# A nanobody against a Sphingomonas DUF6894 family protein

The starting design is a 125-residue nanobody set against a DUF6894 family protein from Sphingomonas. Nothing here has been assayed: all structures and effects on binding are a model's predictions.

Target sequence: MERPPADVFFDAMPRFYIHLENGEGVLEDEVGRDCADEQAARKEAVCAGADIIADELKGGFSSVTVTLVIEDQDHVRLMQVPMTASIT

Starting nanobody: QVQLVETGGGLVQTGGSLRLSCKASGRTSGTYEMGWFRQAPGKERDFVAKIIVYLGATTYADSVKGRFTISRDNASNMVYLLMNNLKPEDTAVYYCAAAGWNGRGGDAVESYPYWGQGTQVTVSS

Structure prediction before any mutation:
């Protein structure tokens, strides 16, 4: 893969916002992060959701649901990623 | 009920560094946002920095950007504030704060239901 010259900065990576939702409320991401594309942002959201689920299950819950909401730099909703785990 | 205990405060000269620590204990699984605030004598408690625990997103007050770093160690439930290039105007009691899902974050004191007792930082000229 070729790298552009160091003095060429025509495009910044797109910025995405990843919010965390559950039945109790919403934790909003006011900062955002730069990701190569929507799929990279989705991967980051899934990783965060997985960490939440792991902590909640270890904390003694037998069912955990969290939804990751991804917005673009204009705060337009791009996707929702509902994640659920349970122990039966 | 999350419990927060700050350590690491002390006396340091201008240009020096300190690292504050905040240990969260009790019911920590419901804590999704943690931050640092400070209160100088005769002033209101002001925002310093925050971190969204699972996203790692950090926000800083303009007065500390580039000098202070907030970080979290998930394994130990510790949040740190590394303070470099300290100035006399950084002198204050520093408080750790935490919020769950219904504390919608931000840089306002009222967004955080849980607080530590504070640790004194004094920067001498």
């Amino acid at each position: 893969m070729e790298r552009p010259p160091a003095d060429v900065f025509f495009d910044a990576m797109p910025r995405f916002y990843i919010h965390l939702e559950n039945g109790e409320g919403v934790l909003e991401d006011e900062v955002g992060r730069d990701c190569a594309d929507e799929q990279a942002a989705r991967k980051e959201a899934v990783c965060a959701g997985a960490d939440i689920i792991a902590d909640e299950l270890k904390g003694g819950f037998s069912s955990v649901t969290v939804t990751l909401v991804i917005e673009d730099q204009d705060h337009v909703r791009l996707m929702q990623v509902p994640m659920t785990a349970s122990i039966t | 009920q999350v419990q927060l205990v700050e350590t690491g405060g002390g006396l340091v000269q201008t240009g020096g560094s300190l690292r504050l620590s905040c240990k969260a204990s009790g019911r920590t699984s419901g804590t999704y946002e943690m931050g640092w605030f400070r209160q100088a004598p005769g002033k209101e408690r002001d925002f310093v920095a925050k971190i969204i625990v699972y996203l790692g997103a950090t926000t800083y007050a303009d007065s500390v950007k580039g000098r202070f770093t907030i970080s979290r160690d998930n394994a130990s439930n510790m949040v740190y504030l590394l303070m470099n290039n300290l100035k006399p105007e950084d002198t204050a009691v520093y408080y750790c704060a935490a919020a769950g899902w219904n504390g919608r974050g931000g840089d306002a004191v009222e967004s955080y239901p849980y607080w530590g007792q504070g640790t004194q930082v004094t920067v001498s000229s």

Numbering runs sequentially along each chain, without an antibody scheme.

The nanobody engages the target through all three CDR loops. In CDR1, Tyr32 and Glu33 rest against the target's Leu27, and Tyr32 also meets Ile52 and hydrogen-bonds to Glu56 on a target helix. In CDR2, Lys50 forms a salt bridge with target Glu30, Tyr54 lies along the helix, and Leu55 covers the target's strand residues Ile18 and Leu20. From CDR3, Trp101 spreads over target Leu20, Glu21, Asn22, Leu27 and Val66.

Each step changes the nanobody and is compared with the template, the best design up to that point.

## 1. Tyr54Arg + Gly106Asp

Tyr54Arg + Gly106Asp scores below the template. Tyr54 lies against target Asp51, Ile52 and Asp55, hydrogen-bonding to the last, while Gly106 in CDR3 grazes target Glu30. Arginine might suit those aspartates, but the new aspartate could repel Glu30. The variant cannot be placed reliably, so the cause remains open.

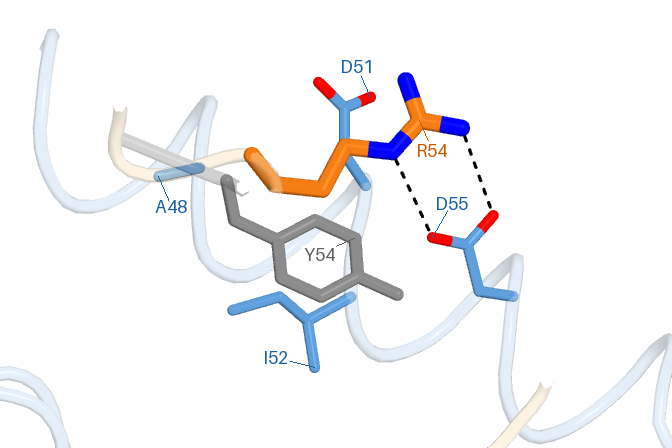
Tyr54Arg near target Asp51, Ile52 and Asp55, with the old side chain gray, the new one orange and target residues blue. Only one of the repeated predictions is pictured each time, with dashes for its possible hydrogen bonds; the description keeps to bonds found in a majority of the models.

## 2. Leu55Asp + Gly105Leu

With Leu55Asp + Gly105Leu, the design scores far below the template. No dependable binding mode emerges. Leu55 covers target Ile18 and Leu20, a hydrophobic patch where a carboxylate would probably be costly to bury. Leucine at 105 also adds bulk where glycine only brushed target Glu30.

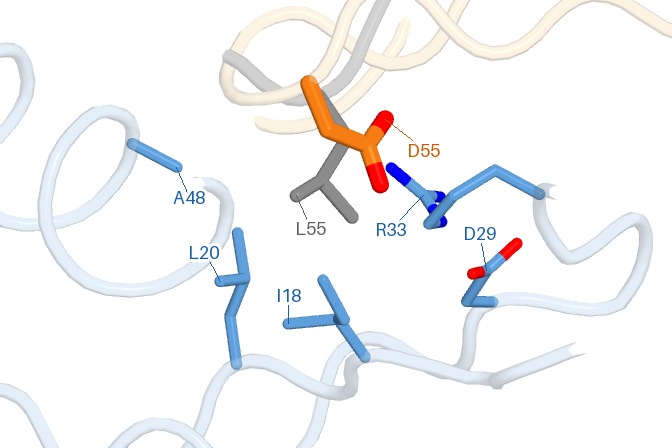
Leu55Asp, laid onto the template's pose, near target Ile18, Leu20 and Asp29.

## 3. Leu55Phe + Arg104Leu

The pair Leu55Phe + Arg104Leu also scores below the template. Phenylalanine is hydrophobic but may be the wrong shape for target Ile18 and Leu20. Replacing Arg104, which skims target Val26, removes a positive charge facing an acidic protein. The pose is too uncertain to test either explanation.

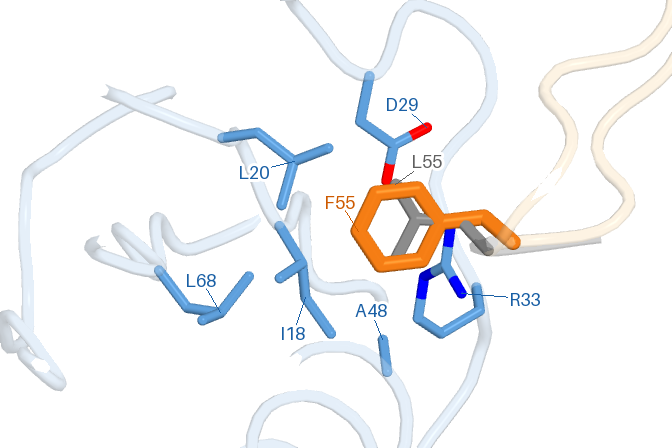
Leu55Phe beside target Ile18, Leu20 and Ala48.

## 4. Gly103Tyr

Gly103Tyr scores above the template and is carried forward. Both residues make only glancing contact with target Leu27, so the contacts do not explain the gain. Replacing glycine may restrict the flexibility of CDR3.

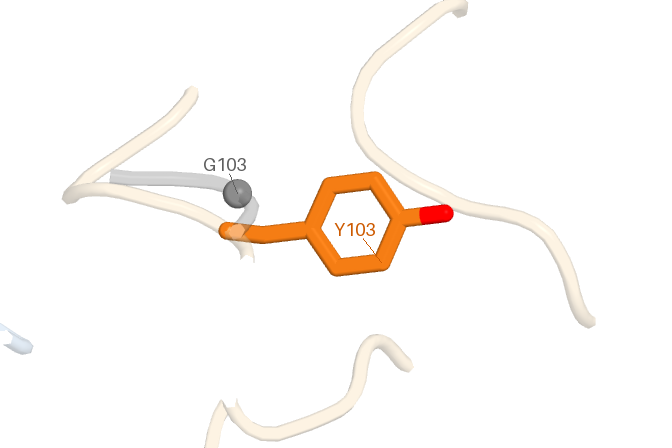
Gly103Tyr, with no target residue close enough to be drawn.

## 5. Asp107Arg

Reversing a CDR3 charge with Asp107Arg scores below the template. Asp107 has no persistent target contact, whereas arginine forms a salt bridge with target Glu30. That glutamate already pairs with the nanobody's Lys50, so a second partner may offer little, though the loss itself is unexplained.

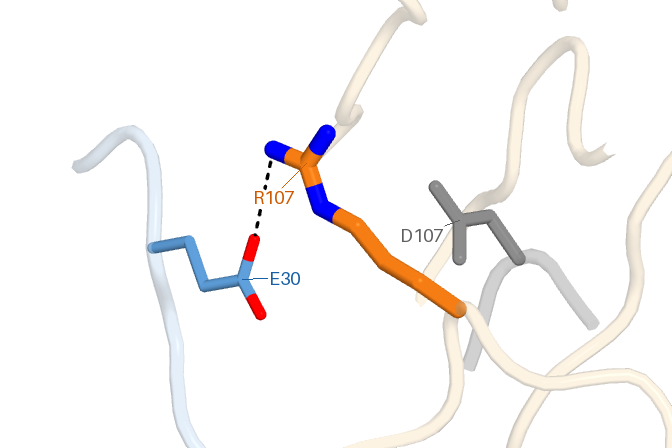
Arginine replaces Asp107 near target Glu30.

## 6. Glu33Val + Tyr54Ala

Glu33Val + Tyr54Ala scores far above the template and takes its place. Valine touches target Leu27 more lightly than glutamate did, but removes a charge from beside that hydrophobic residue. Alanine gives up tyrosine's contacts with target Asp51 and Asp55, including the hydrogen bond, and sits against Ala48 and Ile52.

Elsewhere, the nanobody's Tyr32 now reaches target Asp55, Leu55 reaches target Asp29, and Trp101 reaches target Ile52, although the backbone of its Gly30 loses a hydrogen bond to target Glu56. The smaller side chains may let the surfaces settle closer together. Neither change can be credited alone.

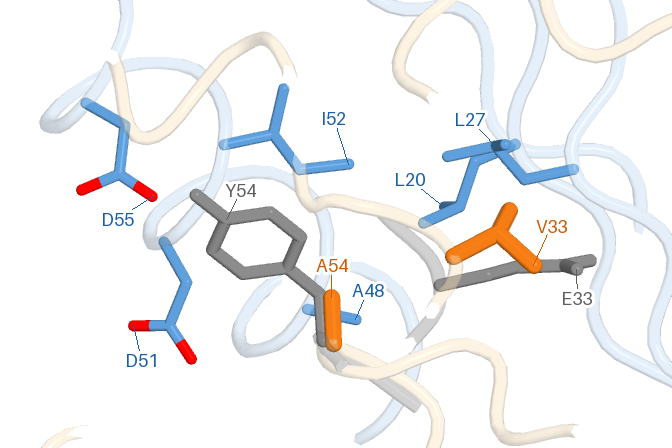
Glu33Val and Tyr54Ala with target Leu27, Ala48, Ile52 and Asp55.

## 7. Thr58Leu + Gly100Phe

Thr58Leu + Gly100Phe yields a design that scores far below the template. Position 58 in CDR2 still only grazes target Val31, and position 100 in CDR3 only grazes target Leu27. The nanobody's Tyr103 leans more firmly on Leu27, but Ala54 loses target Ala48 and Trp101 loses target Gly25. The added bulk may disturb the neighboring fit.

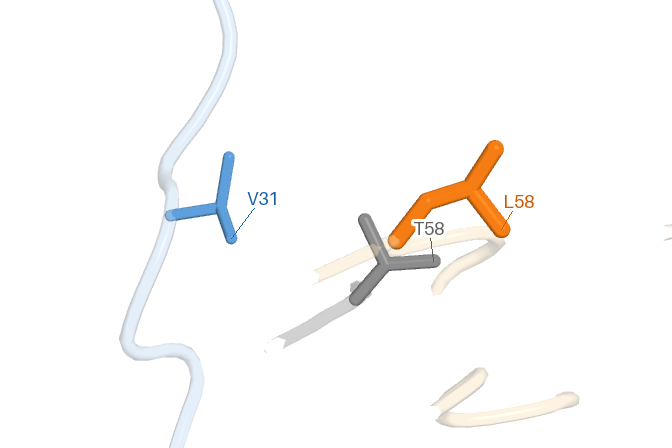
Thr58Leu beside target Val31.

## 8. Ala57Ser

Ala57Ser, a single added hydroxyl, scores below the template. Alanine in CDR2 rests against target Val31, while serine instead hydrogen-bonds to target Asp29 and Arg33. Bonds to charged loop residues must compete with water and may not repay the lost nonpolar contact.

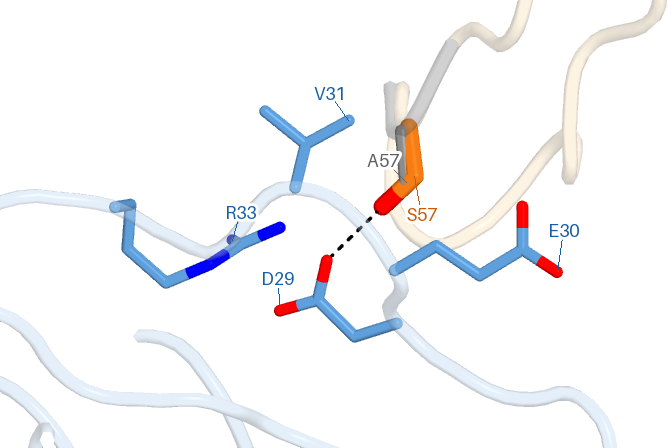
Ala57Ser among target Asp29, Val31 and Arg33.

## 9. Thr28His + Thr59Tyr

The combination Thr28His + Thr59Tyr scores below the template. Histidine in CDR1 firms up a faint contact with target Asp55. In CDR2, where threonine only brushed target Glu30, tyrosine lies across Asp29, Glu30 and Val31 and hydrogen-bonds to the backbone of Glu28 and Glu30. These richer contacts do not account for the decline, although stripping water from an acidic loop could be costly.

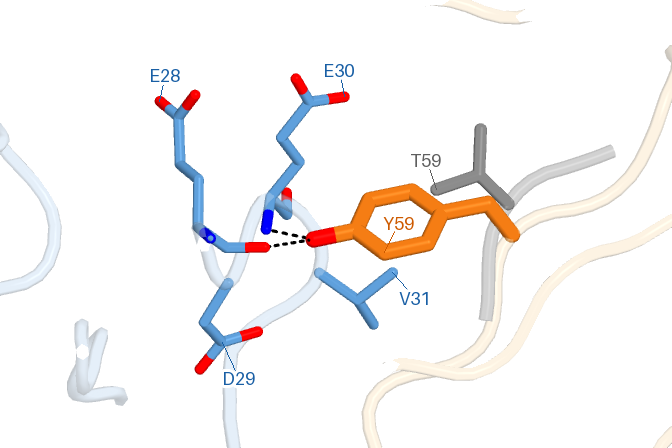
Thr59Tyr along target Glu28, Asp29, Glu30 and Val31.

## 10. Thr58Lys + Trp101Leu

Thr58Lys + Trp101Leu scores far below the template. Lysine, like threonine, just skims target Val31. Trp101 by now spans target Leu20, Glu21, Asn22, Glu24, Gly25, Leu27, Ile52 and Val66 and hydrogen-bonds to Glu56, whereas leucine retains only Asn22 and Leu27. The nanobody's Tyr32 also loses its packing against target Asp55 and Glu56. New contacts from Arg27 to target Phe61 and from Tyr103 to target Leu27 apparently do not compensate.

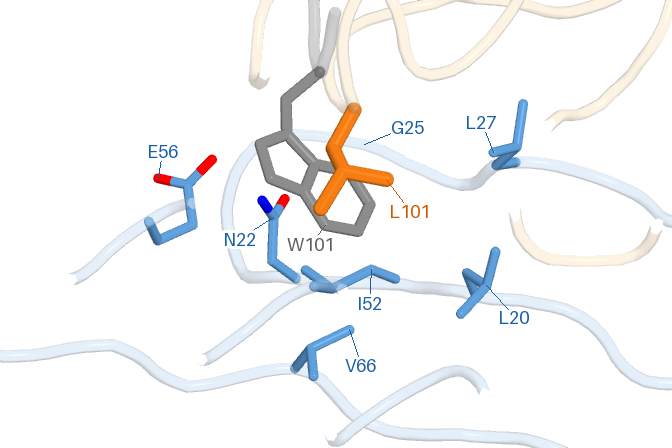
Trp101Leu amid target Leu20, Asn22, Leu27, Ile52 and Glu56.

## 11. Trp101Leu + Gly106Ser

Pairing Trp101Leu with Gly106Ser likewise scores far below the template. Neither glycine nor serine at 106 holds a target contact, and Leu101 keeps only target Leu27. The nanobody's Val33 moves closer to Leu27, while Tyr32 slips from target Asp55. The missing indole ring is the likelier cause.

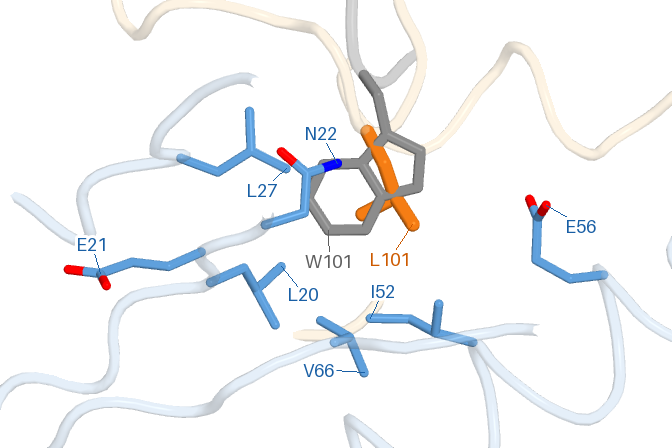
Trp101Leu with target Leu20, Glu21, Leu27 and Val66.

## 12. Tyr32Asp + Leu55Phe

Tyr32Asp + Leu55Phe scores far below the template. The model finds no convincing placement. Aspartate puts a negative charge where Tyr32 met target Leu27, Ile52, Asp55 and Glu56, a poor match for both hydrophobic and acidic partners. Phenylalanine may also fit badly where Leu55 met target Ile18, Leu20 and Asp29.

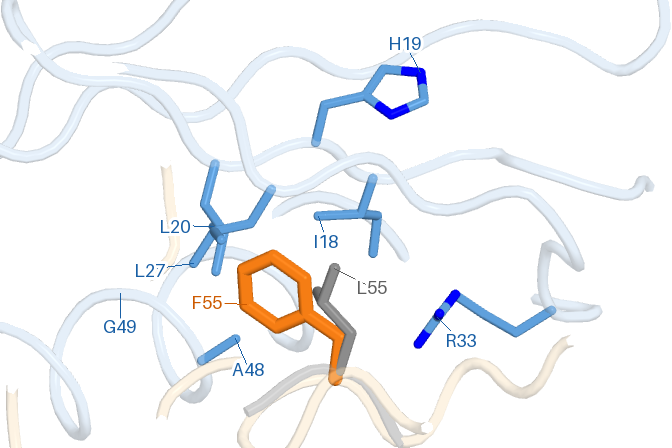
Leu55Phe, laid onto the template's pose, near target Ile18, Leu20 and Arg33.

## 13. Ala54Tyr + Trp101Leu

Combining the reversion Ala54Tyr with Trp101Leu scores far below the template. Tyrosine regains target Asp51 and the hydrogen bond to Asp55 but leaves Ala48, and Leu101 reaches only target Leu20, Asn22 and Leu27. The nanobody's Val33 and Tyr103 close on Leu27, yet Tyr32 loses packing against target Asp55 and Glu56, and Leu55 loses target Asp29. The reversion's own effect cannot be separated.

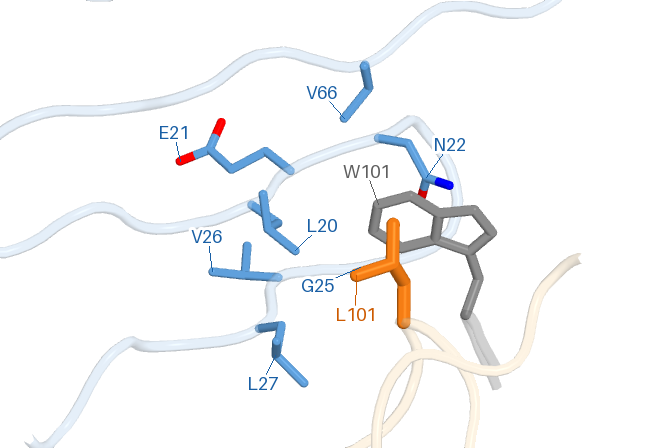
Trp101Leu near target Leu20, Asn22 and Leu27.

## 14. Tyr32Gly + Thr58Pro

With Tyr32Gly + Thr58Pro, the nanobody scores far below the template. Glycine keeps none of tyrosine's contacts, while proline presses more firmly than threonine against target Val31. The pose shifts: Leu55 gains target Ala48, Trp101 leans on target Glu56, and Arg104 pairs with target Glu24. Meanwhile Lys50 loses its salt bridge to target Glu30, Leu55 loses target Asp29, and Trp101 loses target Gly25. Tyr32 may help fix the orientation, though proline could also distort CDR2.

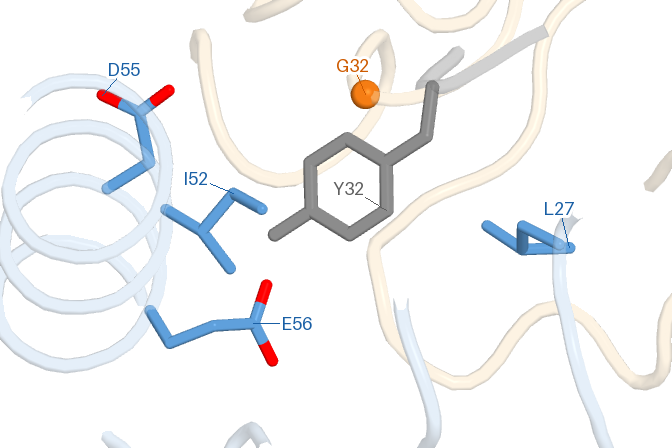
Tyr32Gly facing target Leu27, Ile52, Asp55 and Glu56.

## 15. Trp101Leu

On its own, Trp101Leu scores far below the template. The complex no longer has a trustworthy pose, and this change is enough to account for the large losses in steps 10, 11 and 13. Leucine is hydrophobic, but it lacks both the indole's broad face and an NH to offer target Glu56.

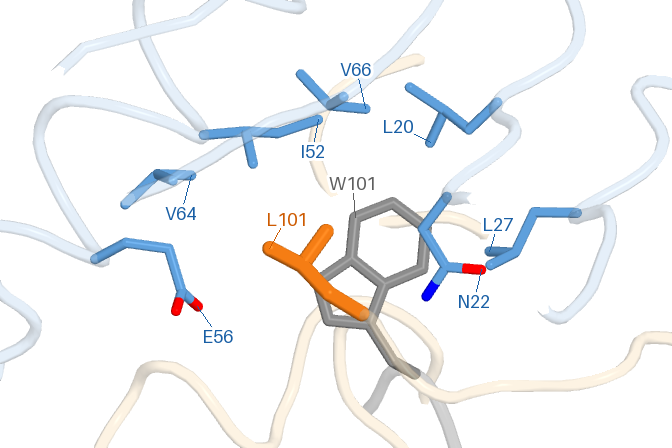
Trp101Leu with target Leu20, Leu27, Ile52, Glu56 and Val66.

## 16. Thr58Ala + Asn102Ser

Thr58Ala + Asn102Ser scores above the template and is adopted. Alanine grazes target Val31 as threonine did, and neither residue at 102 has a lasting target contact. The nanobody's Arg104 gains a hydrogen bond to the backbone of target Glu24. This may reflect a small adjustment of CDR3, but the two changes cannot be told apart.

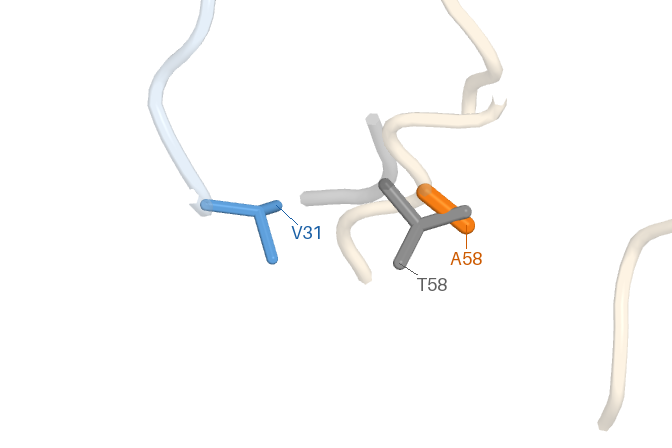
Thr58Ala next to target Val31.

## The final design

The best design carries Glu33Val + Tyr54Ala + Thr58Ala + Asn102Ser + Gly103Tyr. It scores far above the starting nanobody, and its interface is predicted with confidence.

Final nanobody: QVQLVETGGGLVQTGGSLRLSCKASGRTSGTYVMGWFRQAPGKERDFVAKIIVALGAATYADSVKGRFTISRDNASNMVYLLMNNLKPEDTAVYYCAAAGWSYRGGDAVESYPYWGQGTQVTVSS

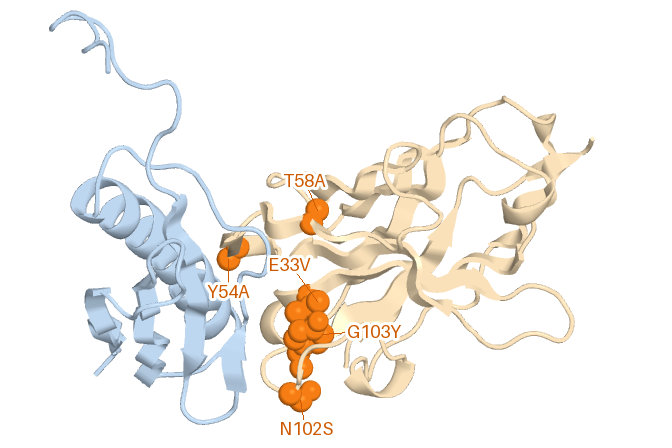
The final complex, with the target pale blue, the nanobody pale orange and side chains that differ from the start as orange spheres.

## What the target wants from a binder

The predictions favor aromatic side chains over the target's hydrophobic patch around Leu20, Leu27, Ile52 and Val66. The nanobody's Trp101 has the clearest support, and Tyr32 appears important too, although it was never changed alone. Both combine a ring with a hydrogen bond to target Glu56. Leu55 supplies an aliphatic contact with target Ile18 and Leu20, and variants carrying aspartate or phenylalanine there fared worse.

Around these anchors, the predictions favor small nonpolar residues: Ala57 against target Val31 and, on evidence from paired changes, Val33 near target Leu27, Ala54 against the helix and Ala58 at the edge. Tyrosine is preferred to glycine at 103. Lys50 and Arg104 provide polar links to target Glu30 and the Glu24 backbone.

The predictions argue against shrinking the aromatic anchors and, more tentatively, against burying a carboxylate or adding bulk at the rim. An extra polar contact is not sufficient reason for a change: every variant that added a hydrogen bond or salt bridge to the target loop from Glu28 to Arg33 through a new side chain scores below its template.